# Side-chain replacements in a minibinder against phage L5 Gp24

A helical tyrosine marks the binding site on tail assembly protein Gp24 of Mycobacterium phage L5: both helices of the 78-residue starting minibinder rest against it. All structures and binding effects described here are computed predictions, not laboratory measurements.

Target sequence: MTNVFTIDAFREEVKKKYAPVLIGLSDDVTVELKPLLKLGQKAREAVVEVFKEFADIPDLEEDDDDELVDEYSLQVCDIIAKAFRLIATKPKKLIAALDEEPDPRIRAELYAAVLNTWKRETQLGEAAPSPS

Starting binder sequence: SEEAEKEKESYQYGIYPALKAMRKNQEKIAAQLEIARASGGDIDDDEEITSIIFAFLDAFLEFLKTRKQLAEYLAANA

Predicted starting complex, target first:
């Protein structure tokens, strides 16, 4: 009983690898992020090219003022937004919802949280950490 | 006082490792993208660079957290 594996259980496990990641914006609005396995090679390469832009953000120093930290945070948002345009079904709706947050640092945290969720749910070459 | 200055420095030192991790991972991203382009974008390379990118994001989030903690400390001890 506890050691019986079913084909339906295997089917559901395989389906999870190809399932979109669902981001709810409101009761009636959901945006899908395409899992990595459903991206074609060219789309995956495009996402990687976007991510190289993180290496180009000018360095922060530990004593930089809040304006410089805000500018850095908005650059992080901009780069992640470009990735969303490649992986999301309704990227304009997702970006608009995230941009409702006026604090650039909190906004960047929200962008990163959505992207981290995508990475975790698509299992980008690593097992997900223990869930809550 | 000396105790307050040590505590302030402790929060400032938390910021520095996060910045160092950000810079280190930015350098790794640049290096890995050059290697990936030279090798034709092997799937194993994509997984490796993705891991480095998310390490950069984690370091950036830690930087934001530690900077907020310092600001809160300074406001409470103004």
């Amino acid at each position: 009983m506890t050691n019986v594996f079913t084909i339906d259980a295997f089917r559901e496990e395989v389906k999870k690898k190809y399932a979109p990641v669902l981001i709810g914006l409101s009761d009636d609005v959901t945006v899908e992020l395409k899992p990595l396995l459903k991206l074609g090679q060219k789309a995956r390469e495009a996402v990687v090219e976007v991510f190289k832009e993180f290496a180009d953000i000018p360095d922060l120093e530990e004593d930089d003022d809040d304006e410089l930290v805000d500018e850095y945070s908005l650059q992080v948002c901009d780069i992640i937004a470009k990735a969303f345009r490649l992986i999301a079904t309704k990227p304009k709706k997702l970006i608009a919802a995230l941009d409702e947050e006026p604090d650039p640092r909190i906004r960047a945290e929200l962008y990163a949280a959505v992207l981290n969720t995508w990475k975790r749910e698509t299992q980008l070459g690593e097992a997900a950490p223990s869930p809550s | 006082s000396e105790e307050a200055e040590k505590e302030k420095e402790s929060y400032q030192y938390g910021i520095y490792p996060a910045l160092k991790a950000m810079r280190k991972n930015q350098e790794k991203i640049a290096a890995q993208l050059e290697i990936a382009r030279a090798s034709g974008g092997d799937i194993d390379d994509d997984e490796e660079i993705t891991s480095i990118i998310f390490a950069f994001l984690d370091a950036f989030l830690e930087f934001l957290k530690t900077r907020k903690q310092l600001a809160e400390y300074l406001a409470a001890n103004a």

That tyrosine, target Tyr72, belongs to a site combining hydrophobic helix faces, basic side chains and an acidic loop. Replacements always refer to the binder, and each variant is built on and compared with the best design so far.

## F54E and R67Y

Calculations indicate that F54E with R67Y strongly disfavors complex formation. In the starting design, binder Phe54 lies against target Leu115, Asn116 and Lys119, while binder Arg67 forms a salt bridge with target Asp66 and a hydrogen bond to the Asp64 backbone. Tyrosine cannot supply that charge pairing, but the variant has no reliable placement, so the cause is uncertain.

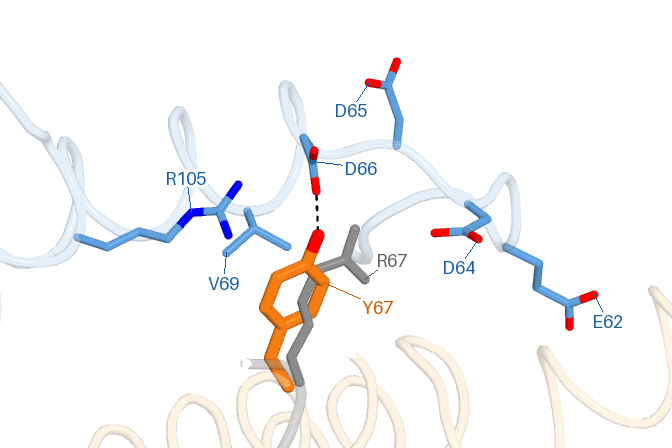
R67Y near target Asp64, Asp66 and Val69, with the old side chain gray, the new one orange and target residues blue. Each close-up shows one of several predicted models, with close polar atoms joined by dashes; the discussion ignores those that don't recur across predictions.

## Y16N, L64Y and R67Y

Predicted affinity falls sharply with Y16N, L64Y and R67Y. Binder Tyr16 only grazes target Glu62 beforehand, and binder Leu64 leans on target Arg105. No dependable complex emerges. Losing the arginine beside the acidic loop may again matter, though the other replacements could contribute.

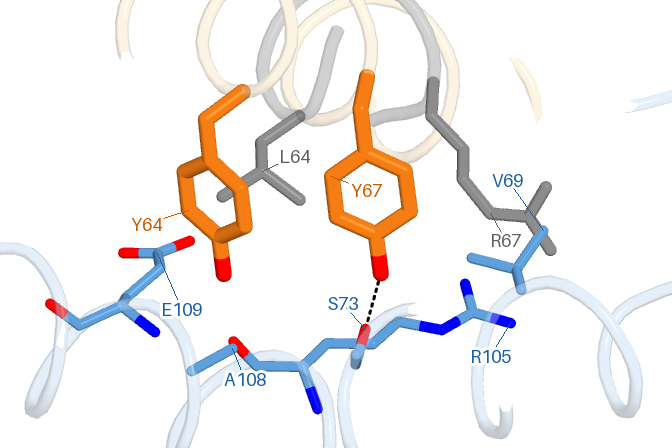
R67Y and L64Y near target Val69, Ser73 and Arg105, with the old binder overlaid on the new pose.

## R23A, I49L and F60D

The R23A, I49L and F60D variant looks like a far worse binder in the prediction, which cannot place it with confidence. Binder Arg23 originally pairs with target Asp59 and Glu61, and binder Ile49 touches target Val48. Binder Phe60 nestles among target Tyr72, Ser73, Val76 and Ala108, where burying a carboxylate would plausibly be costly.

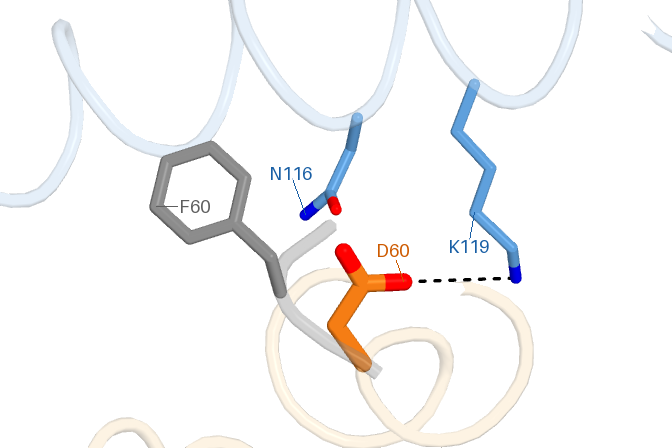
F60D with target Asn116 and Lys119, the old binder overlaid on the new pose.

## F54L and R67L

For F54L with R67L, computed affinity is much lower. The binder shifts to a different pose, with its Leu54 against target Gln123 and its Leu67 against target Val69 and Tyr72. These new contacts apparently do not make up for the original arrangement, including the salt bridge to target Asp66.

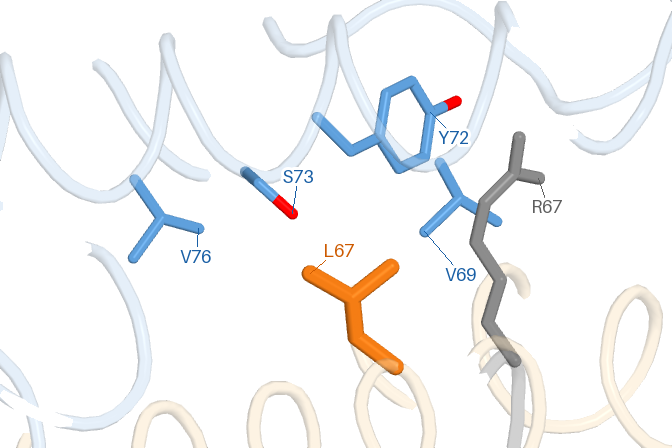
R67L near target Val69 and Tyr72, with the old binder overlaid on the new pose.

## L33V and F54M

The predicted change in binding for L33V with F54M is negligible. Binder Val33 keeps the contact with target Lys52 and adds Val48. Flexible Met54 covers the same target residues as phenylalanine, Leu115, Asn116 and Lys119, suggesting that an aromatic ring is unnecessary there. The starting design remains the best so far.

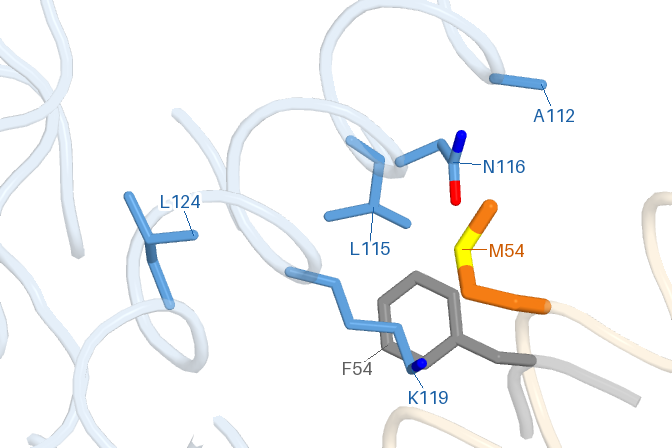
F54M beside target Leu115, Asn116 and Lys119.

## F54Y, F56V and R67Y

With F54Y, F56V and R67Y, the binder is expected to bind much less tightly. Binder Phe56 originally sits against target Phe54 and Tyr72, aromatic surfaces that a short valine would probably struggle to span. Binder Arg67 is also gone, and without a trustworthy pose the contacts cannot settle which loss matters.

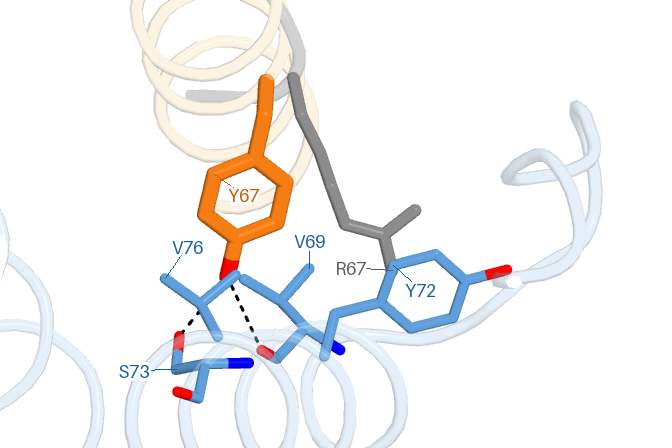
R67Y near target Val69, Tyr72 and Val76, with the old binder overlaid on the new pose.

## I49L, L61F and T66I

Calculations indicate that I49L, L61F and T66I together are neutral toward complex formation. Binder Leu49 reaches target Phe51 as well as Val48, and binder Phe61 adds target Ala108 to Glu109 and Ala112. However, binder Phe60 loses that same alanine, so packing may simply be redistributed. Binder position 66 has no lasting contact either way.

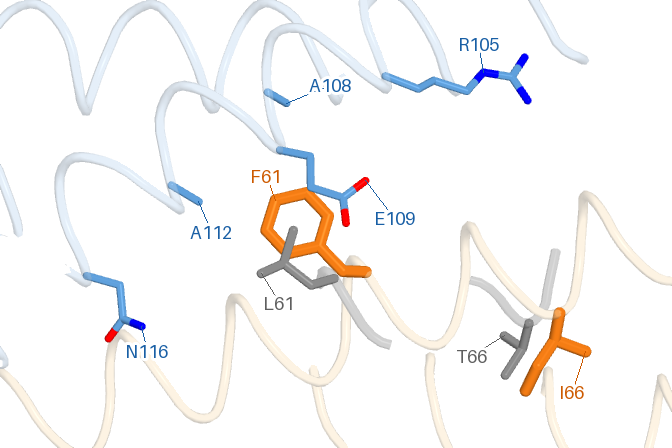
L61F and T66I, shown with target Ala108, Glu109 and Ala112.

## F54E and R67N

Predicted affinity is greatly diminished by F54E with R67N, and no credible pose is found. Asparagine can form hydrogen bonds but lacks arginine's reach and charge. Every variant so far that removes binder Arg67 fares badly, which points to its grip on target Asp64 and Asp66, although none changes it alone.

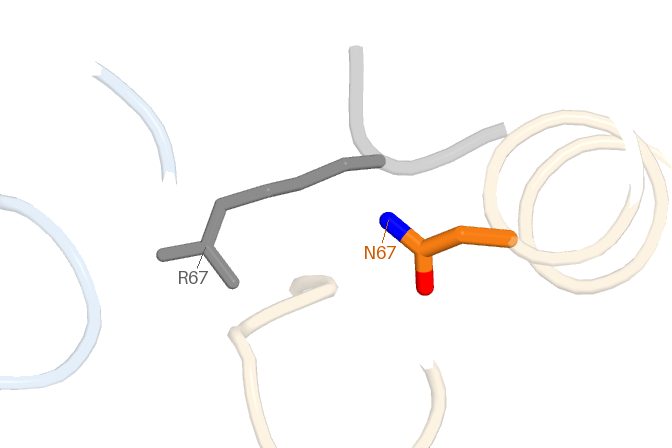
R67N with the old binder overlaid on the new pose and no target residue near enough to draw.

## I53V and F54M

The I53V and F54M variant is predicted to be a better binder than the starting design. Binder Val53 still meets target Phe51 and Phe54, and binder Met54 retains target Leu115, Asn116 and Lys119. Elsewhere, binder Ile43 and Asp46 engage target Arg44, and binder Thr50 gains target Phe51.

The smaller valine may let the second helix settle more snugly, though its effect is not isolated. Both replacements are carried forward.

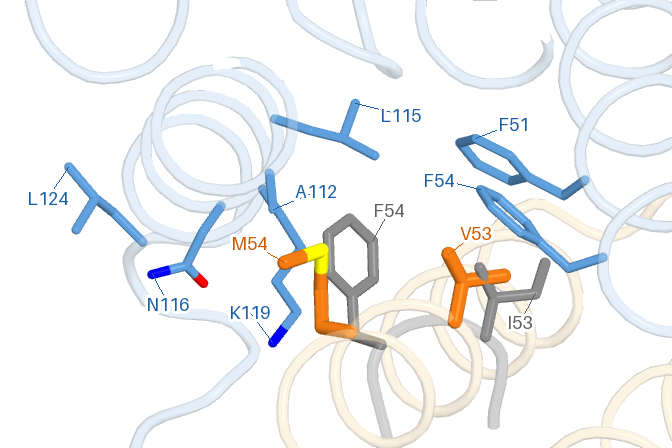
I53V and F54M against target Phe51, Phe54, Leu115 and Lys119.

## L33V, D46I and A55D

For L33V, D46I and A55D, computed affinity is slightly higher than for the best design so far. Binder position 46 trades its salt bridge with target Arg44 for packing against that residue and Leu36, plausibly using the nonpolar stem of the arginine. Binder Val33 adds target Val48, while binder Asp55 has no persistent partner. All three are carried forward.

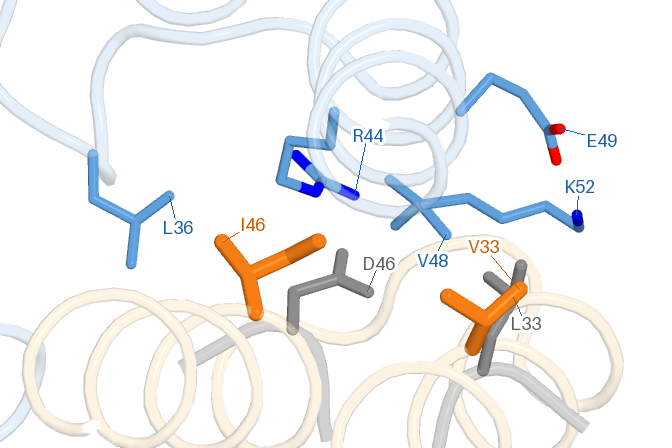
D46I and L33V with target Leu36, Arg44, Val48 and Lys52.

## A36I, I49L and M54Q

Essentially no change in binding is predicted for A36I, I49L and M54Q. Binder Gln54 loses target Leu115 and only brushes Asn116 and Lys119. Binder Ile36 stays on target Val48 and binder Leu49 joins it, perhaps offsetting that loss. The replacements are not kept.

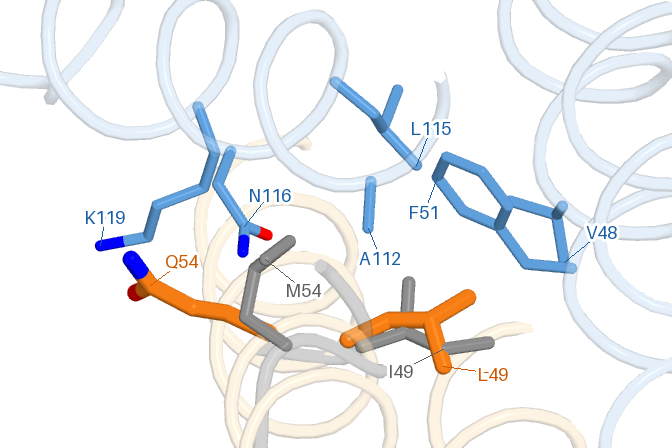
M54Q and I49L with target Val48, Phe51, Leu115 and Lys119.

## A36V and T50V

With A36V and T50V, the binder is expected to bind about as tightly, and neither is kept. Binder Val50 resembles threonine in shape and touches the same target residues, Phe51, Trp118, Lys119 and Leu124, so the hydroxyl seems dispensable. Binder Val36 makes only glancing contact with target Val48.

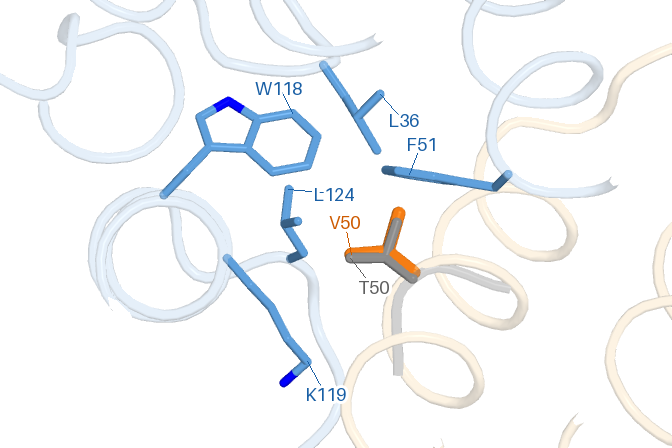
T50V among target Phe51, Trp118, Lys119 and Leu124.

## E7R, S51D and M54E

Calculations indicate that E7R, S51D and M54E neither favor nor disfavor the complex, so they are set aside. Binder Glu54 gives up target Leu115 but forms salt bridges with Lys119 and Arg120, and binder Asp51 also pairs with that lysine. Binder Arg7 has no stable contact.

Charge pairing may substitute for packing here. Glutamate's acceptability in this background suggests that the earlier F54E variants suffer more from losing binder Arg67.

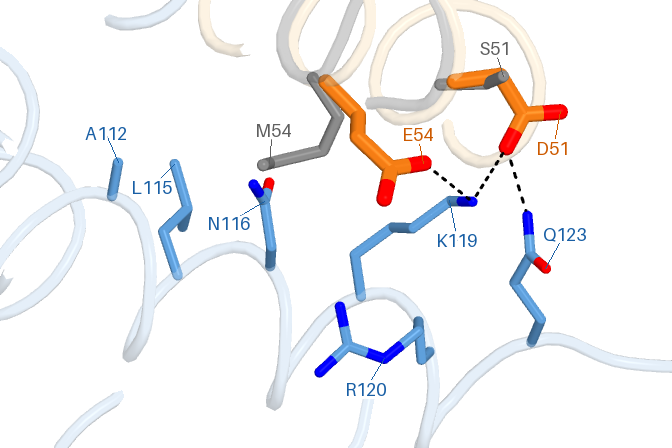
M54E and S51D near target Lys119, Arg120 and Gln123.

## S10G, I43V and D44G

Predicted affinity holds steady with S10G, I43V and D44G. Binder Gly10 loses serine's hydrogen bond to target Glu62, while binder Val43 keeps target Leu36, Leu37 and Arg44 and adds Leu124. Binder position 44 has no regular partner in either form. A smaller branched side chain seems adequate for this patch, but the variant is not adopted.

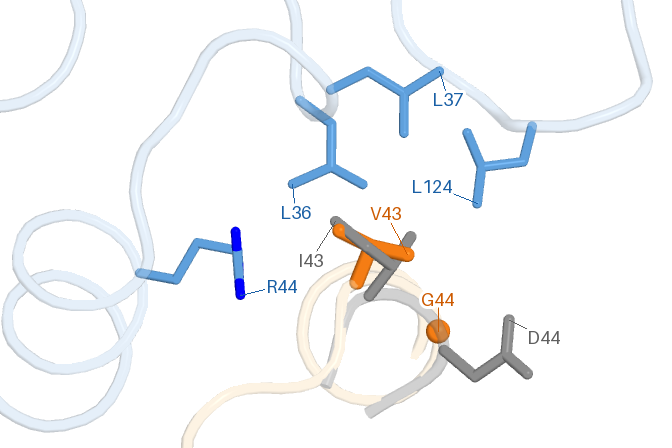
I43V and D44G with target Leu36, Leu37 and Arg44.

## E47L and T50I

As modelled, the E47L and T50I variant looks like neither a better nor a worse binder. Binder position 47 moves from target Leu124 to Leu36 and Glu126. Binder Ile50 keeps target Phe51, Trp118 and Lys119 but loses Leu124. The added hydrophobicity brings no evident benefit, and neither replacement is kept.

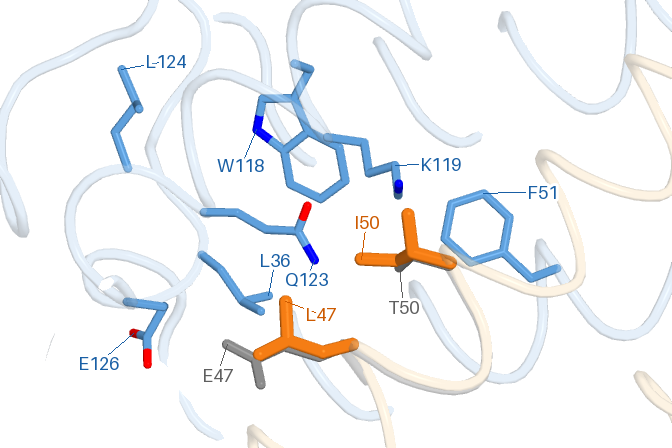
T50I and E47L with target Leu36, Phe51, Trp118 and Glu126.

## P17E, R23E and A71Q

For P17E, R23E and A71Q, computed affinity is slightly higher. Binder Gln71 gains a hydrogen bond to target Asp66 that alanine's side chain cannot make. Binder Glu17 has no consistent contact, though removing a proline may steady the first helix.

Binder Glu23 exchanges a salt bridge with target Asp59 for a like-charge approach, so the contacts explain the gain only partly. All three are carried forward.

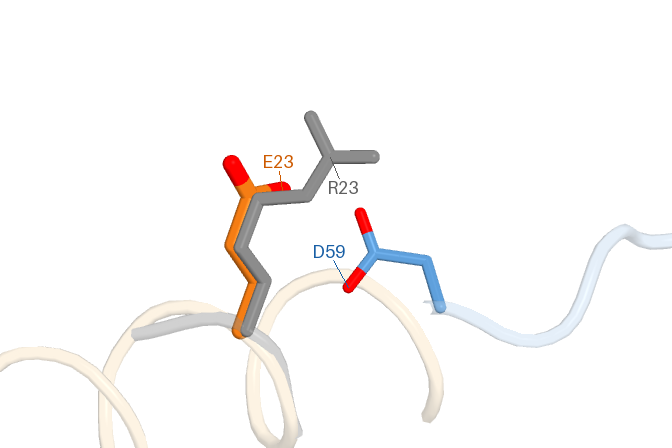
R23E beside target Asp59.

## L19N, G40H and S51Q

Predicted binding is about unchanged by L19N, G40H and S51Q. Binder Asn19 swaps packing along the acidic loop for hydrogen bonds to target Glu62 and the Leu60 backbone. Binder His40 hydrogen-bonds to target Glu45, where glycine's backbone engages target Gln41, and binder Gln51 hydrogen-bonds to target Lys119. The new bonds may merely repay lost packing and the cost of shedding water. None of the replacements is kept.

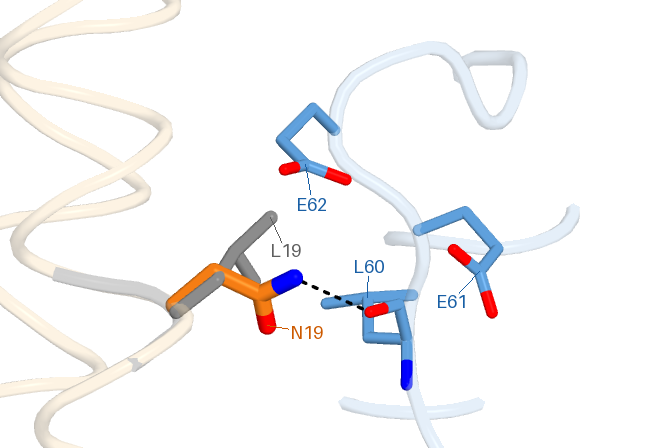
L19N beside target Leu60, Glu61 and Glu62.

## The resulting design and what Gp24 favors

The overall best design carries P17E, R23E, L33V, D46I, I53V, F54M, A55D and A71Q. It is predicted to bind far better than the starting design, with a confidently modelled interface.

Final sequence: SEEAEKEKESYQYGIYEALKAMEKNQEKIAAQVEIARASGGDIDDIEEITSIVMDFLDAFLEFLKTRKQLQEYLAANA

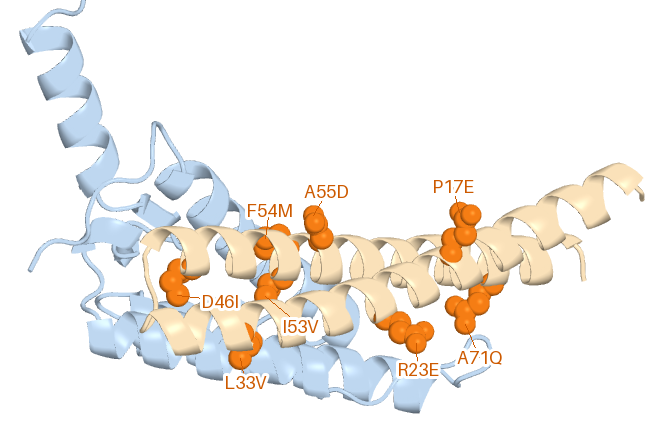
The whole final complex, with the target pale blue, the binder pale orange and side chains that differ from the start as orange spheres.

The predictions favor a largely hydrophobic face on the binder's second helix. Its aromatic Phe56 and Phe60 meet target Tyr72, its compact Val53 meets target Phe51 and Phe54, and its Leu57 meets target Phe54, Ile80 and Ala112. Branched aliphatic side chains at binder positions 43 and 46 cover target Leu36 and Arg44. On the first helix, Val33 rests on target Val48 and Lys52, while binder Gln26, never varied, hydrogen-bonds to the target backbone.

At the acidic loop, the predictions favor binder Arg67 paired with target Asp66, with binder Gln71 alongside. Binder position 54 is more permissive: the best design has methionine, but glutamine and glutamate are tolerated in combinations that keep Arg67. Binder position 50 accepts threonine, valine or isoleucine.

The changes to avoid are removing binder Arg67, placing an acid at position 60 and shrinking Phe56, although each is seen only together with other replacements. Extra bulk or hydrogen bonds around the rim often leave predicted affinity where it is.